The target is the RNA-binding protein Hfq from a Bacillota bacterium.

Target sequence: MNKLTQNLQDRFLDLLRSQNIAVTVYLLNGYQIKGVITGFDSFTIVVSDGTREDLIYKHAISTITPSRFVNFIPTKEKGENAESG

Starting antibody Fv, numbered sequentially along each chain: VH: QVQLVQSGAEVKKPGSSVKVSCKASGGLFRRTNISWVRQAPGQGLEWMGRIILITGTANYAQKFQGRVTITADESTSTAYMELSSLRSEDTAVYYCASEDIYGFPPGNYFTIWGQGTMVTVSS VL: DIQMTQSPSSLSASVGDRVTITCRASQGILPFLAWYQQKPGKAPKLLIYDADRLQTGVPSRFSGSGSGTDFTFTISSLQPEDIATYYCQQDFKIPYTFGGGTKVEIK

Predicted structure:
Amino acid sequence: MNKLTQNLQDRFLDLLRSQNIAVTVYLLNGYQIKGVITGFDSFTIVVSDGTREDLIYKHAISTITPSRFVNFIPTKEKGENAESG
Amino acid sequence: QVQLVQSGAEVKKPGSSVKVSCKASGGLFRRTNISWVRQAPGQGLEWMGRIILITGTANYAQKFQGRVTITADESTSTAYMELSSLRSEDTAVYYCASEDIYGFPPGNYFTIWGQGTMVTVSS
Amino acid sequence: DIQMTQSPSSLSASVGDRVTITCRASQGILPFLAWYQQKPGKAPKLLIYDADRLQTGVPSRFSGSGSGTDFTFTISSLQPEDIATYYCQQDFKIPYTFGGGTKVEIK
């Protein structure tokens, strides 16, 4: 649990899952799987295309590319000048 | 800059075969997938198949299964498409195209295209 | 196979006009749709990927939208150099399939 909030990989995956962002998962063998991440744990991710789900071992993944920009690395955490109307 | 350069135009008789080459230059050949797309005169685009260069695995559209063979030679950075049992309706411009697996995001859309190879099948 | 139905098949518009082309997939393809421009005698050129992402170097008058089955391509202000045939293509599953094309002409 605490590791999920500090781990860059888990933050990335959780943002993709929670925002339902479509991804392309590139496997080491060159195969590609397109869908939405519906779940993950330490070793696997689950990708759904709406008709089937694939459980993919993380060690078989080269790249996960979101279809939209995902800011999973905070660039400005200290926004202390919050001005509200 | 990556470029795809294809072999020259060919005139073929019905029943023969054609093999079109597609040489990649200026980039990393084995980190892409090469597709072949054809376009008959005055017609739209038709995907024929692809080769996944990392594994050498090819996938073909059902329409061409059994007549098309897509191969590659990594040492020369060249992909090949061979179409057999040619018919007059195979007259078309044949394009090779690469997927940009180095883009952000990388994808299966075709960012780089060869110049096209006209294959004319006539009796 | 996923069928891509593109409309209209042709259109004529004046310079400065807003042009809209639609593309419908026979099943859901999420946002995995690309748009290409092809000028006579030339290979297609990628304009838009993932339904609404503009390829590098493509003018901002080109845009796309949609997800699922219904997609739209727009030229906000048609220019003379935009005379071409435009194709949608799904890259969700093999075989990758194209729409029938839309020929755009200046009136």

All structures and binding effects here are predictions from modelled interfaces, not measurements.

## Candidate 1: CDR-L1

What happens when VL L30→R and VL F32→N are made in the starting design?

Prediction: A large loss, so the starting design remains the baseline. VL L30 lies against target A22 and G35, and VL F32 against target A22, V23 and K34. The mutant cannot be placed reliably on Hfq. Polar side chains probably suit this largely nonpolar patch poorly, though either mutation could be responsible.

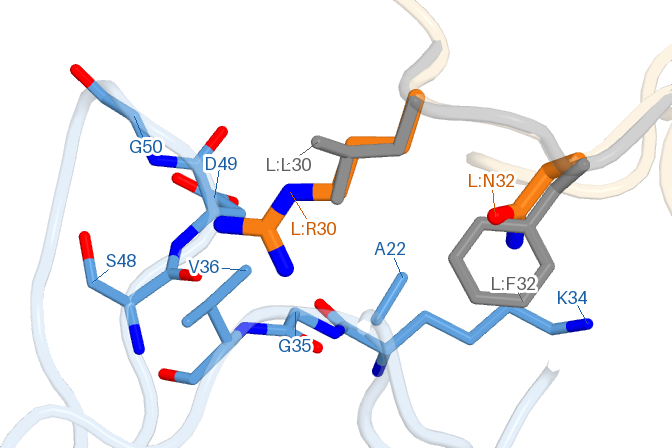
VL L30→R and F32→N are overlaid on the earlier pose near target A22, K34 and G35, with old side chains gray, new ones orange and target residues blue. Throughout, dashed lines are the polar contacts of just the one model drawn; some don't hold up in repeat predictions, and the text doesn't count them.

## Candidate 2: CDR-H3

How does VH N108→D fare?

Prediction: It is helpful, and this candidate becomes the baseline. VH N108 hydrogen-bonds to target Q32 and K34, whereas the aspartate holds no consistent contact in this model. A negative charge near that lysine could be favorable, but the contacts do not explain the gain.

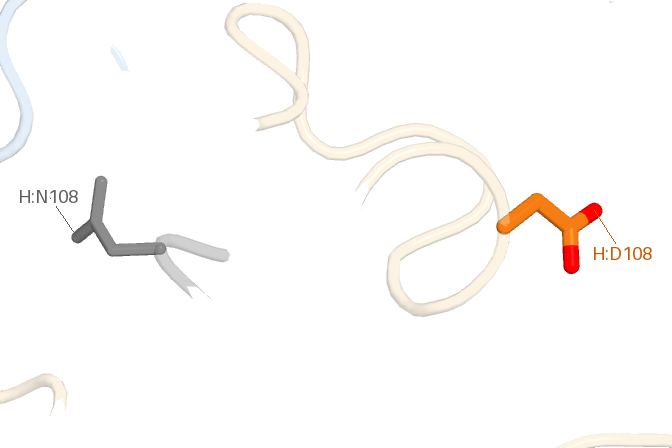
VH N108→D is shown with the old binder overlaid on the new pose and no target residue close enough to draw.

## Candidate 3: CDR-L1 and CDR-L3

What do VL F32→L and VL D91→E do together?

Prediction: They are very harmful and are dropped. The leucine still meets target A22 and K34 but misses V23. The glutamate keeps a backbone hydrogen bond to target K34 but loses the salt bridge.

The pose also shifts. VL D50 gains polar contacts with target S67 and R68, and VH F104 reaches target F69, while VH N33 and I52 let go of target G30. Even conservative changes in shape appear able to unseat this interface.

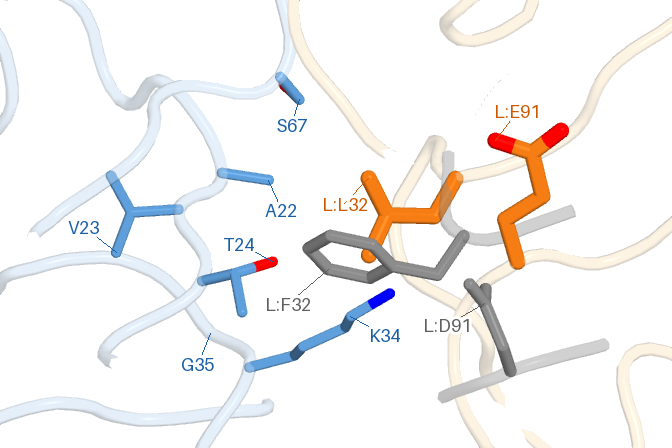
VL F32→L and D91→E appear with target A22, V23 and K34.

## Candidate 4: CDR-H2 and CDR-L3

What is the effect of VH I54→Y with VL F92→K?

Prediction: The loss is large, and the baseline stands. VH I54 rests against target N29, and VL F92 against target K34 and D49. The mutant has no dependable pose. The tyrosine may be too bulky, or the new lysine may be repelled by target K34.

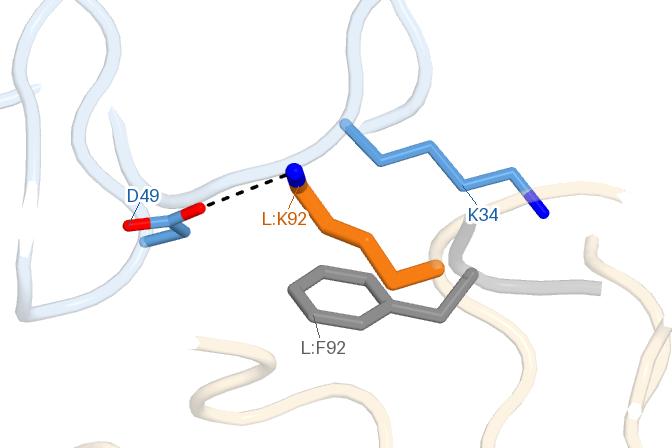
VL F92→K is shown beside target K34 and D49.

## Candidate 5: CDR-H3

What if VH G103→H adds a side chain to the loop?

Prediction: This is harmful and is not kept. The glycine only grazes target Y26. The histidine finds no lasting partner, and nearby VH I101 loses contact with target G30. The loop may need glycine's small size or flexibility here.

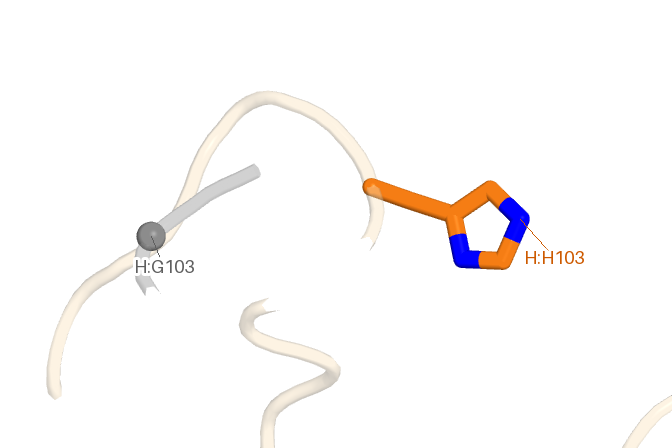
VH G103→H is shown with the old binder overlaid on the new pose and no target residue within drawing range.

## Candidate 6: CDR-H2

How does the design respond to VH I52→A and VH T55→I?

Prediction: With a large loss, leaving the baseline unchanged. VH I52 covers target G30 and Y31, but alanine reaches only G30. VH position 55 touches target N29 with either side chain. Reduced nonpolar coverage is a plausible cause, although removing the threonine hydroxyl may also matter.

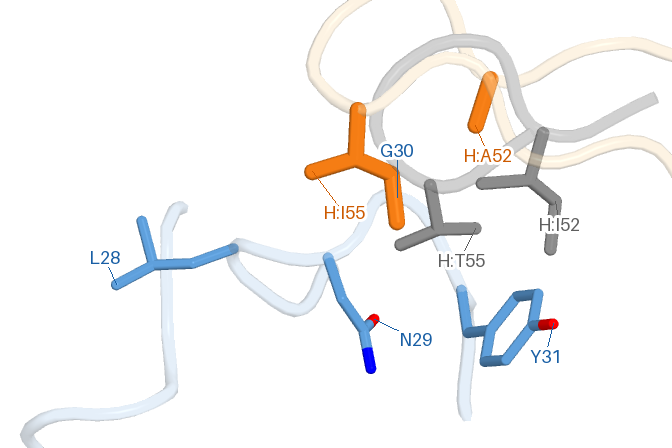
VH I52→A and T55→I appear with target N29, G30 and Y31.

## Candidate 7: CDR-H3 and CDR-L2

What comes of pairing VH Y102→F with VL R53→N?

Prediction: A gain, and both mutations enter the baseline. VH Y102 touches target S62 and hydrogen-bonds through its backbone to target T63. Phenylalanine gives up that bond, keeps S62 and adds target L28, a natural partner for a nonpolar ring.

At VL position 53, the hydrogen bond moves from the backbone of target P66 to that of S67. VH D108 also gains a backbone hydrogen bond to target Y26. Neither mutation can be credited alone.

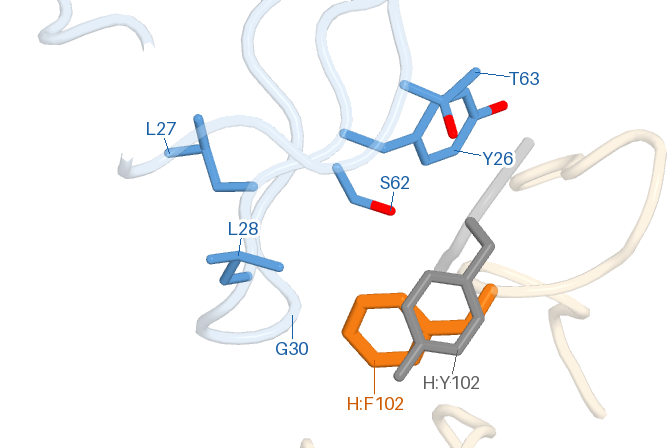
VH Y102→F is shown with target L28, S62 and T63.

## Candidate 8: CDR-L2

Where do VL D52→W and VL N53→V lead?

Prediction: To a loss, so both are discarded. VL D52 only brushes target S67, while VL N53 bonds to its backbone, which a valine side chain cannot do. Neither replacement keeps a stable contact. Across the interface, VH I101 and P106 lose target Y26, and VH F102 loses target L28, suggesting that the disturbance spreads.

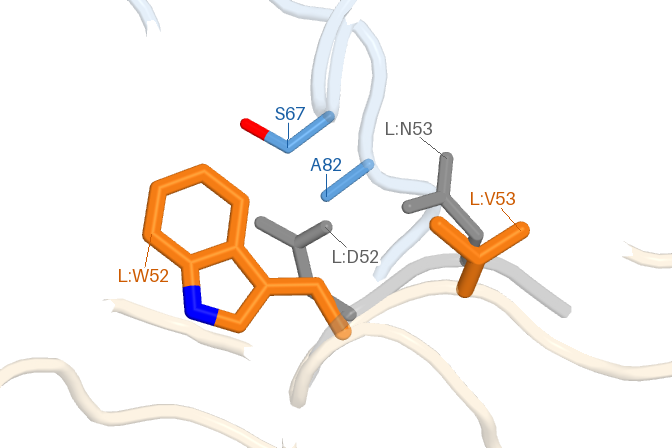
VL D52→W and N53→V appear with target S67 and A82.

## Candidate 9: CDR-L3

What does VL F92→L do on its own?

Prediction: It is very harmful, and phenylalanine stays. The ring touches both target K34 and D49, whereas leucine keeps only D49. An aromatic face can lie along a lysine's hydrocarbon chain and interact with its charge, which may be why being hydrophobic is not enough here.

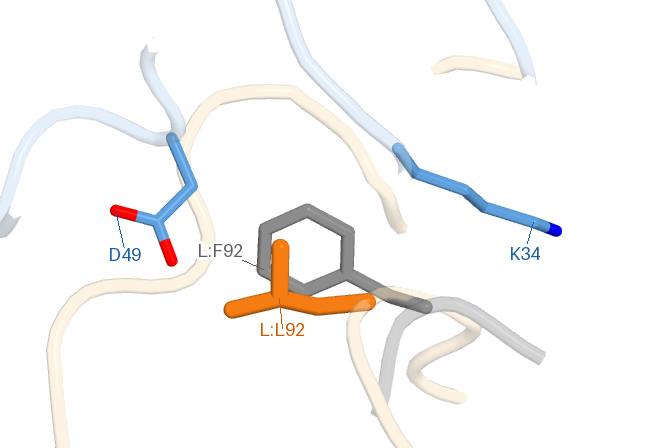
VL F92→L is shown next to target K34 and D49.

## Candidate 10: CDR-H3 and CDR-L2

What follows from VH D108→G and VL N53→G?

Prediction: The pair is harmful and is set aside. In the current baseline, VH D108 forms a salt bridge with target K34, touches target Y26 and Q32, and bonds to Y26 through its backbone. VL N53 bonds to the backbone of target S67.

Neither glycine sustains a contact, and VH F102 and P106 lose target L28 and T63, respectively. Removing these side chains probably costs polar anchors and loosens the loops.

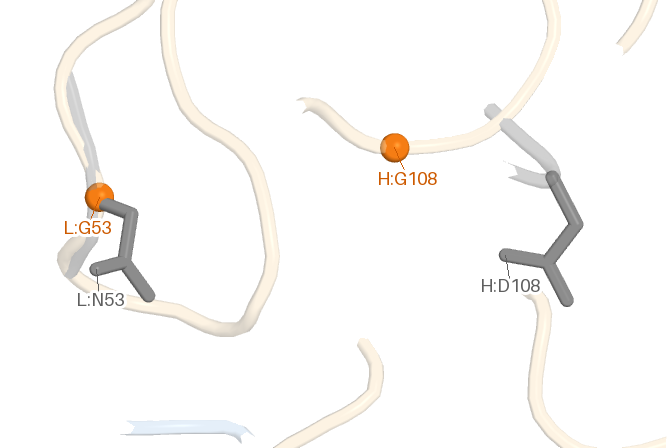
VH D108→G and VL N53→G are shown with the old binder overlaid on the new pose and no target residue near enough to draw.

## Candidate 11: CDR-L1

How does the single mutation VL F32→I turn out?

Prediction: A large loss, so the baseline holds. The phenylalanine spans target A22, V23 and K34, and with isoleucine no trustworthy pose emerges. A branched side chain apparently cannot replace the broad, flat ring. This fits the losses with asparagine and leucine here, though those came with other mutations.

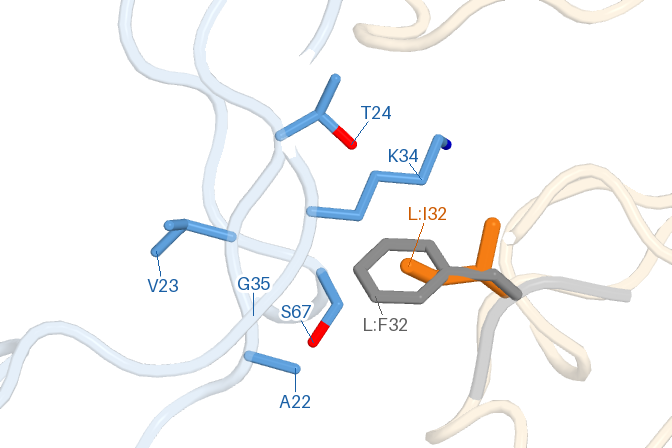
VL F32→I is overlaid on the earlier pose near target A22, V23 and K34.

## Candidate 12: CDR-L3

What is the result of VL D91→N?

Prediction: It is very harmful in this baseline and is not adopted. Asparagine preserves the backbone hydrogen bond to target K34 but, being neutral, cannot form the salt bridge. VH R50 also loses its hydrogen bond to target Q32. The cost may come from losing both interactions with nothing in return.

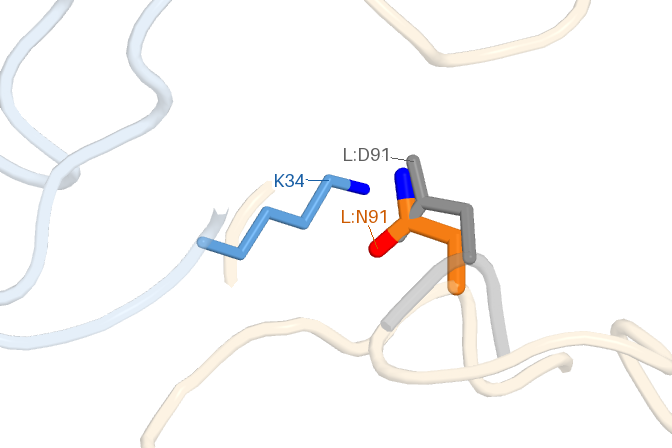
VL D91→N is shown with target K34.

## Candidate 13: CDR-L2

What difference does VL D52→F make?

Prediction: It is harmless but brings no clear gain, so the baseline is retained. The aspartate scarcely reaches target S67, and the phenylalanine settles on no target residue. This position seems peripheral. Its tolerance of a ring hints that VL N53→V drove the loss in candidate 8, although tryptophan is bulkier.

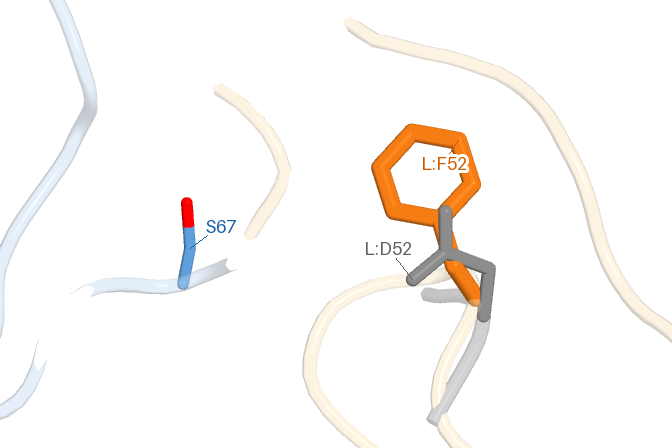
VL D52→F appears beside target S67.

## Candidate 14: CDR-H3 and CDR-L3

How do VH P106→F and VL D91→Y perform?

Prediction: The loss is large, and neither is carried forward. VH P106 sits against target Y26 and T63. Phenylalanine keeps Y26 and adds a backbone hydrogen bond to it, but loses T63. The tyrosine retains the backbone bond to target K34 without the salt bridge.

VH N33, R50 and I54 also lose target G30, Q32 and N29, respectively. One or both rings may push the heavy chain out of position.

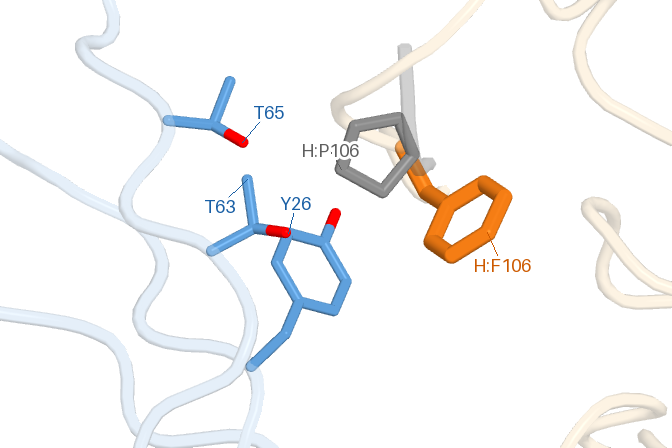
VH P106→F is shown with target Y26, T63 and T65.

## Candidate 15: CDR-H3 and CDR-L1

What about VH P106→N together with VL F32→H?

Prediction: These are very harmful, and the baseline is kept. No reliable pose remains to replace the proline's contacts with target Y26 and T63, or the phenylalanine's with target A22, V23 and K34. Asparagine may relax a loop that proline stiffens, and histidine's ring may be too small and polar. Their effects cannot be separated.

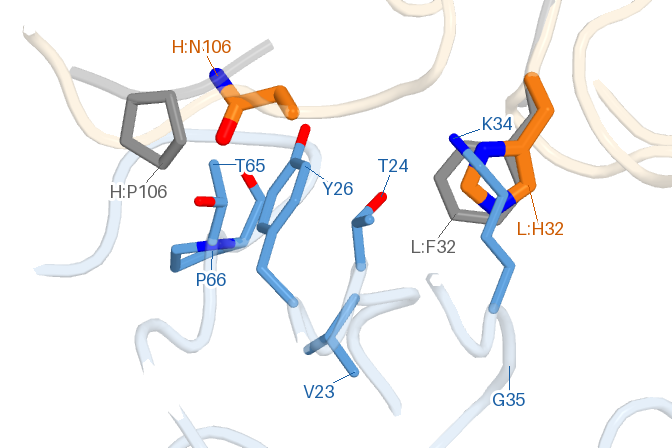
VL F32→H and VH P106→N are overlaid on the earlier pose near target V23, Y26 and K34.

## Candidate 16: CDR-H2 and CDR-L1

What happens with VH I52→L and VL L30→R?

Prediction: A large loss rules out the pair. VH I52 normally meets target G30 and Y31, and VL L30 meets target A22 and G35, but this mutant's placement is uncertain. Both candidates containing VL L30→R lose heavily, which casts suspicion on a long, charged side chain there. Leucine's different branching could also fit poorly in VH.

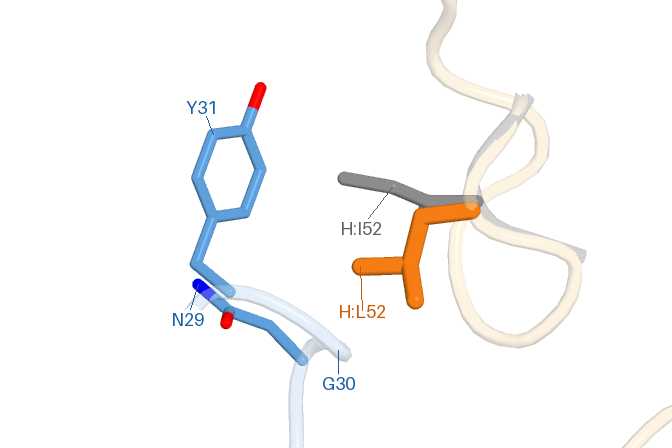
VH I52→L is overlaid on the earlier pose near target N29, G30 and Y31.

## Candidate 17: CDR-H3 and CDR-L3

What does VH G107→I do in combination with VL D91→N?

Prediction: The pair is helpful and becomes the baseline. Like the glycine, the isoleucine only skims target Y26. The asparagine hydrogen-bonds to target K34 in place of the aspartate's salt bridge and backbone bond. VH P106 and D108 each gain a hydrogen bond to target Y26, and VL P31 reaches target S67.

VL D91→N alone causes a large loss in the same baseline, so VH G107→I makes the difference, perhaps by reshaping CDR-H3 around target Y26. Whether it helps without the asparagine is untested.

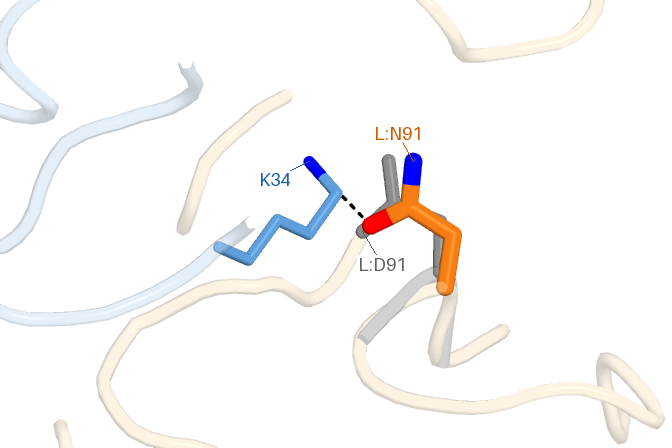
VL D91→N is shown with target K34.

## What the predictions favor

Candidate 17 is the best design overall, with a confidently modelled interface and a large predicted gain over the start. It carries VH Y102→F, G107→I and N108→D, plus VL R53→N and D91→N.

Final sequence: VH: QVQLVQSGAEVKKPGSSVKVSCKASGGLFRRTNISWVRQAPGQGLEWMGRIILITGTANYAQKFQGRVTITADESTSTAYMELSSLRSEDTAVYYCASEDIFGFPPIDYFTIWGQGTMVTVSS VL: DIQMTQSPSSLSASVGDRVTITCRASQGILPFLAWYQQKPGKAPKLLIYDADNLQTGVPSRFSGSGSGTDFTFTISSLQPEDIATYYCQQNFKIPYTFGGGTKVEIK

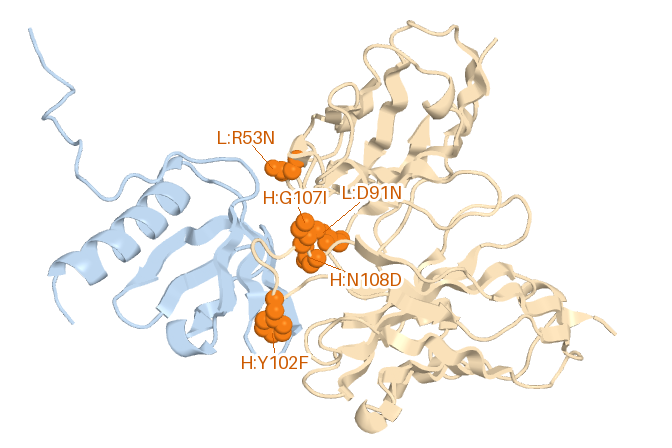
The whole final complex shows the target in pale blue, the binder in pale orange and the side chains that differ from the start as orange spheres.

Around target K34, the predictions favor phenylalanines at VL 32 and 92, an aspartate at VH 108 and a polar partner at VL 91. Asparagine suits VL 91 only alongside VH I107. Nearby, VL L30 covers target A22 and G35, and VL K93 pairs with target D49.

Along target Y26 to Y31, they favor nonpolar contacts from VH I52, I54, I101, F102 and P106, with glycine kept at VH 103. Hydrogen bonds from VH N33 and R50 to target G30 and Q32, and from VL N53 to target S67, complete the interface.

The changes to avoid are replacing either VL phenylalanine, even with another hydrophobic residue, and neutralizing VL 91 by itself. Paired mutations also argue, less directly, against arginine at VL 30, replacing VH I52 or P106, and removing the polar side chains at VH 108 and VL 53.